# Heavy-chain changes in an antibody Fv against an ArsR family regulator

The starting design is an antibody Fv modelled with its heavy-chain loops against the helices, strands and loops of an ArsR family transcriptional regulator from Desulfovibrionaceae. All structures and binding effects described here are predicted by computation, and none has been measured.

Target: MNELAEGLKALADPTRLRLLNLLRNGELCVCDLTASLELPQPKVSRHLSYLKKERWVSGRRGGKWMYYTLSIPRHPILIRVMEALHDNLGSHEIAIADEARLRKYLKTKTSTHCG

Starting design: VH: EVQLVESGGGLVQPGGSLRLSCAASGFDLFAYPMNWVRQAPGKGLEWVGEIGLRFLNYTTHYAESVKGRFTISRDDSKNSLYLQMNSLKTEDTAVYYCARGNYSYPGDQPIYDGLDPWGQGTTVTVSS VL: DIVMTQTPLSLSVTPGQPASISCKSSQSLLFTEDYSFLNWVLQKPGQSPQRLIYEATKRSSGVPDRFSGSGSGTDFTLKISRVEAEDVGVYYCMQDLSLPTFGQGTKLEIK

Folding the sequences together gives this model.
């Protein structure tokens, strides 16, 4: 019960929901996420750390940069919640804007590395 | 009781196609990555491929020996896993098993945690 | 591709005696200090494979405690403290650090 409640609490924030939506199509680095959200990197990193603690995302190091993907939560109910978010967040007005900024950023990037 | 049951095996000519099914019972397929493994007559086990969860966009990976010819899919509403085999070769002759993967969380990354359970297998024979 | 090498490939054991099977990987399977991506699978005659050991040392549910796994990194061992007639079959090691690969198998027989 506590694990389920803590997992759900991590979703109760607009920025964290936007992060999950951006990651739904695959791995992104912290730079991609900050460019998409138009937020300072320390703020984005703090939200990612919280999501990681509660197993909504996982991180890996690629050289000096951090990369993030969706993670599989420990509870079947949270897996169902992730499915609902995956299916429905992308149609939200803010999510559409985030994804447009991500697409623009990725197209103008000269390399696949963060920064 | 947790079970996996394969079906759809049979005799097929080289260059032909065959579709295998794997029915899961006793657990919900949607929460698990799924795998196909094969065993040629008198030989050892060979991993064929895997498919991930719906919110991971059903990402698939394949052994080099089958890449481009085999396609794994799943229908979580029917609790079923599938293997579409095209352009079959005689070396594809084997017993085909489905196996449930699990994710482990060493550190913060979800990764495979072995294959358990395994189905009973279905035999595919590719010969002229 | 990570190559898994088992020794021996065949083993004949008198009932009640111990057995030991070695598995070596071409690269380290260590993910963290305490976690290695190594599994042991048994295929009894005429049956489908079944998982015995995961994470190098953890027994699957229902596996007797006479089975134990050990090792880390590249060198792993499966031990059976007292072999019984029901232990006959082919034992495989498998890595799942990357795309899964299996060892060649070790056939265990009773003398």
């Amino acid at each position: 019960m506590n694990e389920l409640a803590e997992g759900l609490k991590a979703l109760a924030d607009p920025t964290r929901l936007r992060l999950l939506n951006l990651l739904r199509n695959g791995e992104l680095c912290v730079c991609d996420l900050t460019a998409s959200l138009e937020l300072p990197q320390p703020k984005v990193s703090r939200h990612l750390s919280y999501l990681k603690k509660e197993r909504w995302v996982s991180g890996r190091r690629g050289g000096k940069w951090m990369y993030y993907t969706l993670s599989i939560p420990r509870h079947p109910i949270l897996i169902r919640v992730m499915e609902a978010l995956h299916d429905n967040l992308g149609s939200h007005e803010i999510a559409i804007a985030d994804e447009a900024r991500l697409r623009k950023y990725l197209k103008t990037k000269t390399s696949t590395h963060c920064g | 009781e947790v079970q996996l049951v394969e079906s759809g095996g049979g005799l097929v000519q080289p260059g032909g196609s065959l579709r295998l099914s794997c029915a899961a019972s006793g657990f919900d397929l949607f929460a698990y990555p799924m795998n196909w493994v094969r065993q040629a007559p008198g030989k050892g086990l060979e991993w064929v491929g895997e498919i991930g969860l719906r919110f991971l966009n059903y990402t698939t990976h394949y052994a080099e020996s089958v890449k481009g010819r085999f396609t794994i899919s799943r229908d979580d509403s029917k609790n079923s896993l599938y293997l579409q085999m095209n352009s079959l070769k005689t070396e594809d002759t084997a017993v085909y098993y489905c196996a449930r993967g699990n994710y482990s969380y060493p550190g913060d990354q979800p990764i495979y945690d072995g294959l358990d359970p395994w189905g009973q297998g279905t035999t595919v024979t590719v010969s002229s | 591709d990570i190559v898994m090498t088992q020794t021996p490939l065949s083993l004949s054991v008198t009932p009640g005696q111990p057995a030991s099977i070695s598995c070596k990987s071409s690269q380290s399977l260590l993910f963290t200090e305490d976690y290695s991506f190594l599994n042991w699978v048994l295929q009894k005659p005429g049956q489908s494979p079944q998982r015995l050991i995961y994470e190098a040392t953890k027994r699957s549910s229902g596996v007797p405690d006479r089975f134990s796994g050990s090792g880390s990194g590249t060198d792993f061992t499966l031990k059976i403290s007292r072999v019984e007639a029901e232990d006959v079959g082919v034992y495989y090691c498998m890595q799942d650090l990357s795309l899964p690969t299996f060892g060649q198998g070790t056939k265990l027989e009773i003398k």

Numbering is sequential along each chain. Heavy F30 in CDR-H1 lies against a target helix, while heavy L53, F55 and L56 in CDR-H2 and Y103 and Y105 in CDR-H3 gather around target I72. Heavy R54 and D108 form salt bridges, and heavy N57 adds hydrogen bonds. Each candidate is built from and compared with the reference, the best design so far.

## Heavy F to K at position 30

Computed binding drops sharply with F to K at position 30. Heavy F30 rests against target I79 and R80, whereas the candidate has no reliable placement. A charged lysine is probably a poor substitute for a ring covering nonpolar surface.

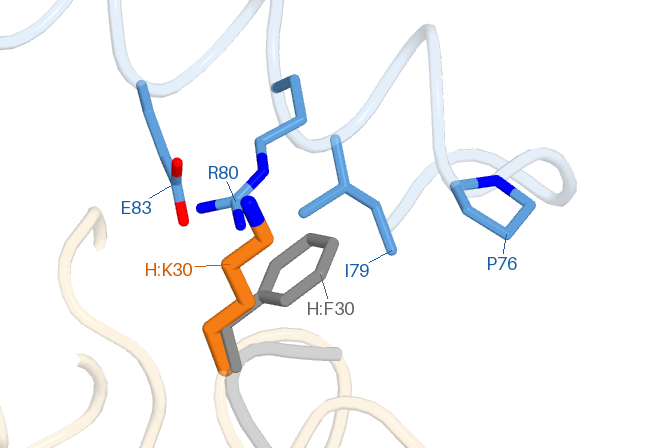
Heavy F to K at position 30, overlaid on the reference pose, with the old side chain gray, the new one orange and target P76, I79, R80 and E83 blue. These views use one predicted model apiece and draw its polar contacts as dashes; the description keeps to bonds found in a majority of the models.

## Heavy A to D at position 31 and F to W at position 55

Together, these changes send computed binding far down. Heavy A31 only grazes target I79, but heavy F55 nestles among target L70, S71, I72, I79, M82 and H86. The candidate's pose is uncertain. Tryptophan may be too bulky, or aspartate unwelcome beside isoleucine; the effects cannot be separated.

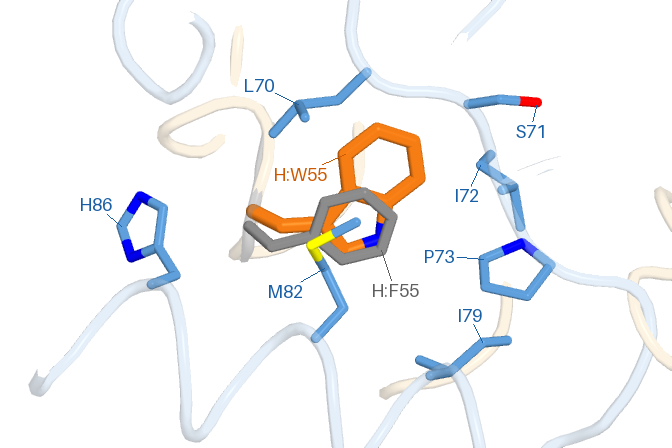
Heavy F to W at position 55, overlaid on the reference pose, among target residues including L70, I72, I79, M82 and H86.

## Heavy F to I at position 30 and L to V at position 56

Computed binding falls steeply with this pair. In the reference, heavy F30 covers target I79 and R80, and heavy L56 meets target I72. No dependable pose emerges for the candidate. Both replacements are hydrophobic but smaller, suggesting that reach or shape matters at one position or both.

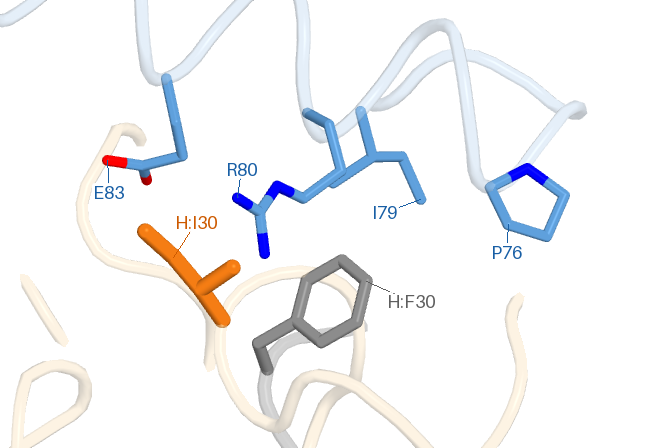
Heavy F to I at position 30, beside target P76, I79, R80 and E83.

## Heavy R to Q at position 54 and Y to I at position 105

This combination causes a large fall in computed binding. Heavy R54 forms salt bridges with target E83 and D87, while heavy Y105 contacts and hydrogen-bonds to target R55 and I72. The new contacts cannot be assigned with confidence. Losing the positive charge, the phenolic ring or both could be responsible.

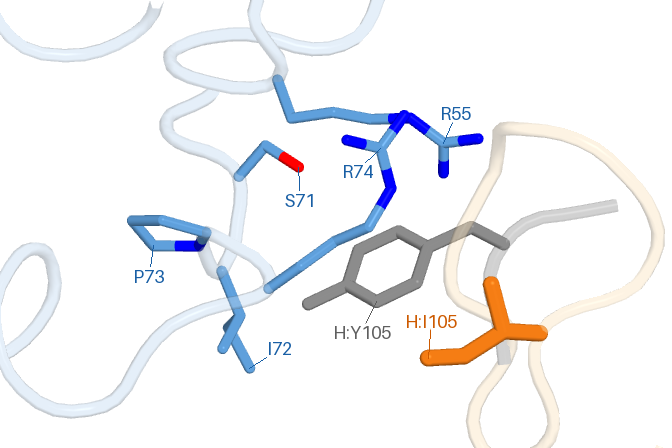
Heavy Y to I at position 105, overlaid on the reference pose, near target R55 and S71 through R74.

## Heavy R to E at position 54

With R to E at position 54, computed binding goes far down. The candidate cannot be placed reliably, but glutamate would face target E83 and D87, the arginine's acidic partners. Attraction probably gives way to repulsion.

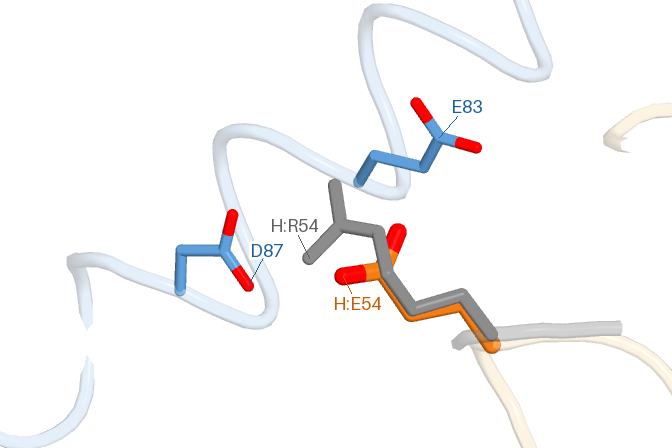
Heavy R to E at position 54, overlaid on the reference pose, with target E83 and D87.

## Heavy P to V at position 110

Computed binding goes up with P to V at position 110, and this candidate becomes the reference. Proline brushes target S58 and S71; valine lightly touches target S71 and I72. The shift toward a nonpolar neighbor may help, although such faint contacts offer only a tentative explanation.

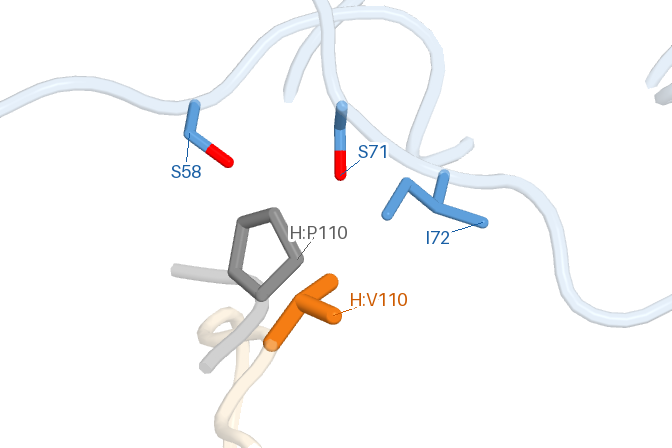
Heavy P to V at position 110, near target S58, S71 and I72.

## Heavy I to K at position 111

I to K at position 111 raises computed binding and is carried forward alongside heavy V110. Neither side chain stays in contact with the target, so the contacts do not explain the gain.

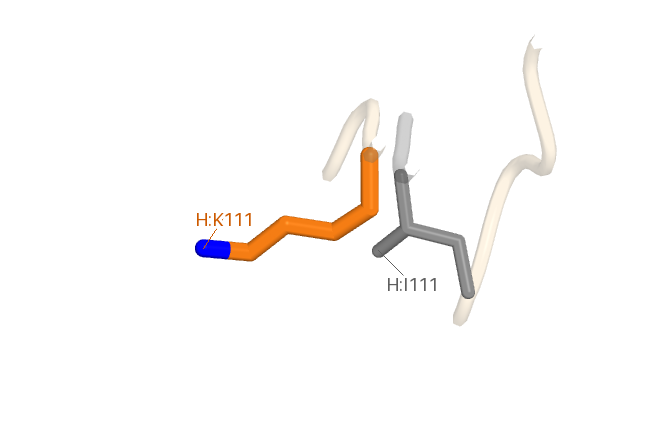
Heavy I to K at position 111, with no target residue close enough to draw.

## Heavy G to Q at position 52

Computed binding is essentially unchanged by G to Q at position 52, and the reference stands. Neither residue consistently reaches the target. Heavy Y105 gains packing against target I72, without evident benefit.

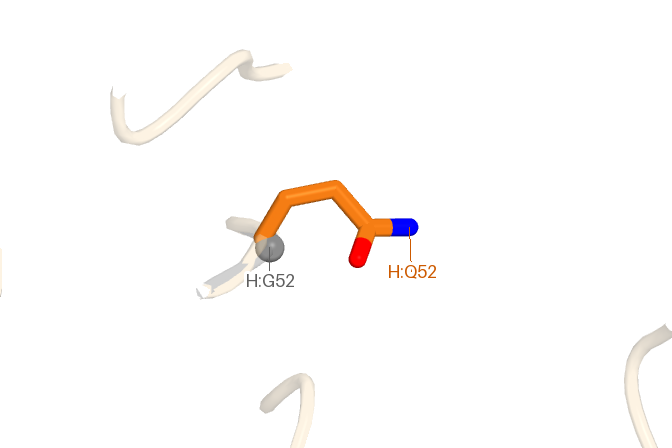
Heavy G to Q at position 52, with no target residue in range.

## Heavy F to Y at position 30 and Y to Q at position 105

These changes bring computed binding down and are not kept. Heavy Y30 retains the contacts that F30 now makes with target P76, I79 and R80. Heavy Q105 hydrogen-bonds to target R55, but gives up the tyrosine's packing against target R55 and R74 and its bond to the target I72 backbone. The backbone of heavy G107 also loses its bond to target R55. These losses suggest position 105 as the cause, though neither change is tested alone.

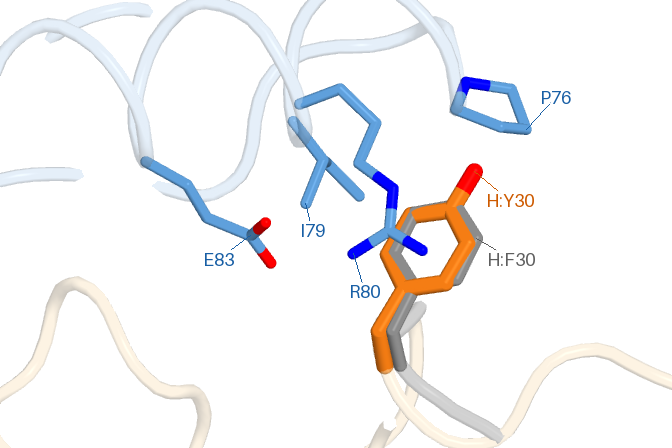
Heavy F to Y at position 30, beside target P76, I79, R80 and E83.

## Heavy R to K at position 54

R to K at position 54 leaves computed binding about level, so arginine stays. Lysine likewise lies against target E83 and forms a salt bridge with target D87, and the heavy F55 backbone gains a hydrogen bond to target H86. Given the glutamate result, positive charge appears to matter more than which side chain supplies it.

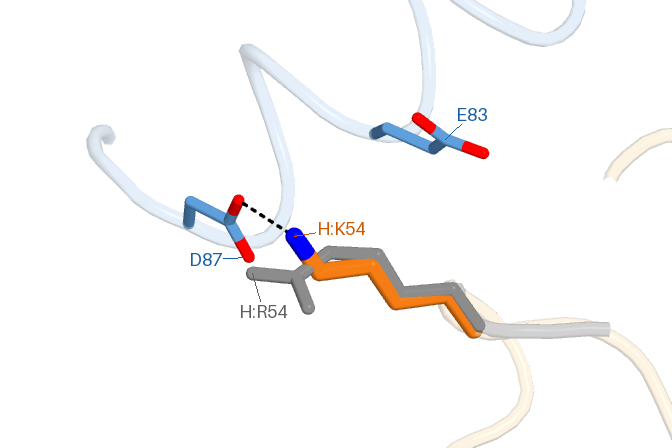
Heavy R to K at position 54, with target E83 and D87.

## Heavy N to L at position 102

Computed binding goes down with N to L at position 102, and asparagine is retained. Neither residue has a lasting target contact to account for this. An effect on the shape of CDR-H3 is possible.

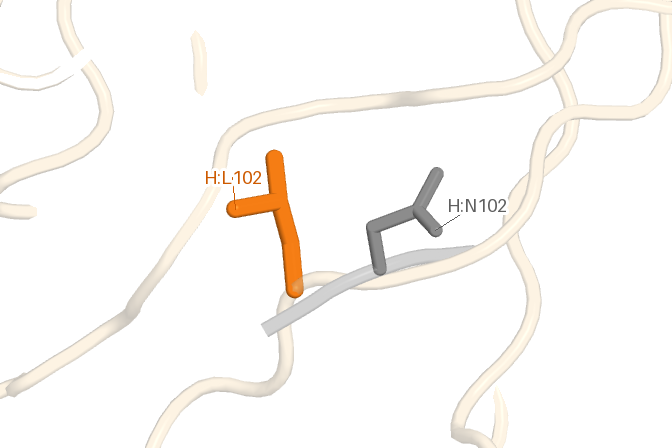
Heavy N to L at position 102, with no target residue near enough to show.

## Heavy A to P at position 31

A steep drop in computed binding follows A to P at position 31. Both residues just skim target I79, and heavy F30 even gains contact with target E83, so the contacts leave the loss unexplained. Proline may constrain the CDR-H1 backbone unfavorably.

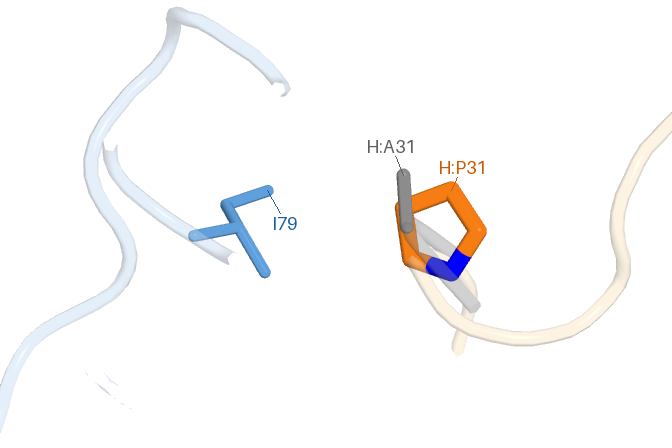
Heavy A to P at position 31, beside target I79.

## Heavy Y to V at position 105

Y to V at position 105 takes computed binding far down. Valine still meets target R55, but loses the contact with target R74 and the hydrogen bond to the target I72 backbone. Tyrosine's reach and hydroxyl seem important, consistent with the losses in the paired candidates carrying isoleucine or glutamine here.

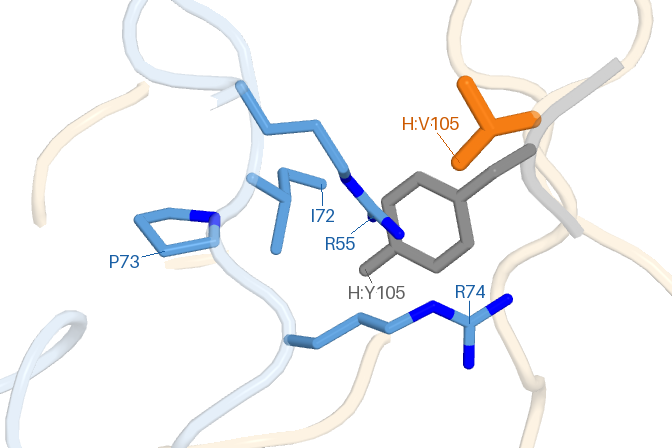
Heavy Y to V at position 105, with target R55, I72, P73 and R74.

## Heavy G to Q at position 52 and Y to P at position 112

Computed binding rises with this pair, and both changes enter the reference. Neither position holds a target contact before or after. Elsewhere, heavy D108 trades packing against target K52 for a salt bridge with target R55, heavy L56 loses contact with target I72, and heavy G107 loses its backbone bond to target R55. Because heavy Q52 alone makes little difference, the proline probably contributes, by itself or with glutamine, perhaps by reshaping CDR-H3.

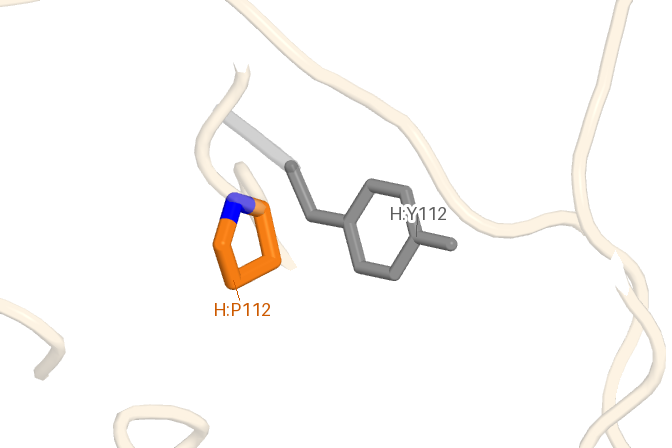
Heavy Y to P at position 112, with no target residue within drawing distance.

## Heavy V to P at position 110

Reverting V to P at position 110 lowers computed binding, so valine stays. Valine now sits firmly against target S71 and I72, whereas proline only brushes these and target S58. Contacts gained by heavy G107, D108 and Q109, with target R55, K52 and S58 respectively, apparently fail to compensate.

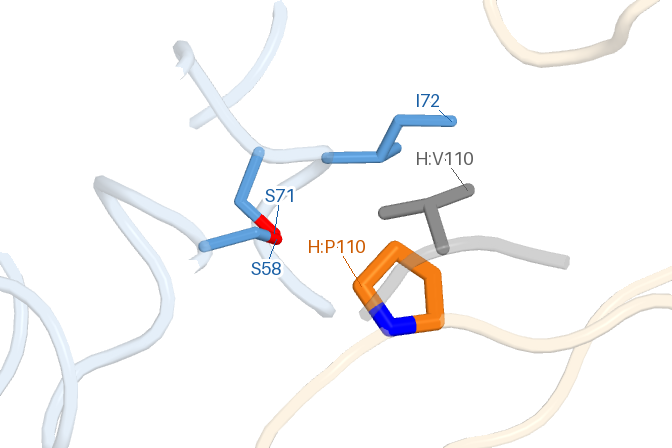
Heavy V to P at position 110, near target S58, S71 and I72.

## Heavy V to L at position 110

Computed binding holds roughly steady with V to L at position 110, leaving the reference unchanged. Leucine preserves the packing against target S71 and I72 and adds a backbone hydrogen bond to target S58. Heavy D108 and Q109 also gain contacts with target K52 and G59, respectively. Either aliphatic side chain seems sufficient.

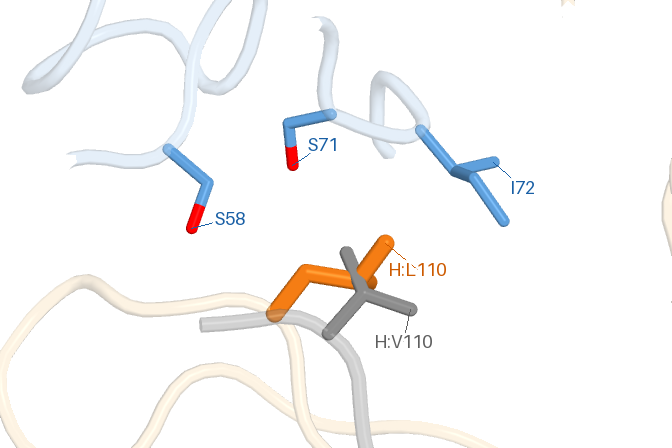
Heavy V to L at position 110, near target S58, S71 and I72.

## The final design and what the target favors

The best design overall carries four heavy-chain changes: G to Q at position 52, P to V at position 110, I to K at position 111 and Y to P at position 112. Its computed binding is far above that of the start, and its interface is predicted with confidence.

Final design: VH: EVQLVESGGGLVQPGGSLRLSCAASGFDLFAYPMNWVRQAPGKGLEWVGEIQLRFLNYTTHYAESVKGRFTISRDDSKNSLYLQMNSLKTEDTAVYYCARGNYSYPGDQVKPDGLDPWGQGTTVTVSS VL: DIVMTQTPLSLSVTPGQPASISCKSSQSLLFTEDYSFLNWVLQKPGQSPQRLIYEATKRSSGVPDRFSGSGSGTDFTLKISRVEAEDVGVYYCMQDLSLPTFGQGTKLEIK

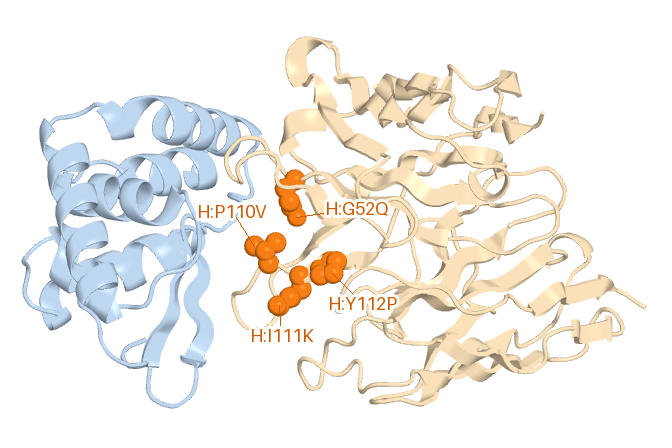
The final complex, with the target pale blue, the binder pale orange and side chains that differ from the start as orange spheres.

The predictions favor a hydrophobic cluster around target I72, built from heavy L53, F55, Y103 and valine or leucine at heavy position 110. They also favor phenylalanine at heavy position 30 against target P76, I79 and R80, and tyrosine at heavy position 105, which spans target R55 and R74 and bonds to the target I72 backbone.

Beside this cluster, target E83 and D87 call for arginine or lysine at heavy position 54. Heavy N57 hydrogen-bonds to target H86 and the target R24 backbone, and heavy D108 pairs with target R55. Framework residue heavy D76 sits near the like charge of target E83, a possible but untested liability. Away from direct contact, the predictions prefer heavy N102, K111 and the combination of Q52 with P112.

On the heavy chain, they argue against lysine at position 30, an acid at 54, valine at 105, leucine at 102 and proline at 31 or 110. Tryptophan at 55 and the other replacements seen only in unfavorable pairs warrant caution, though their individual effects remain unknown.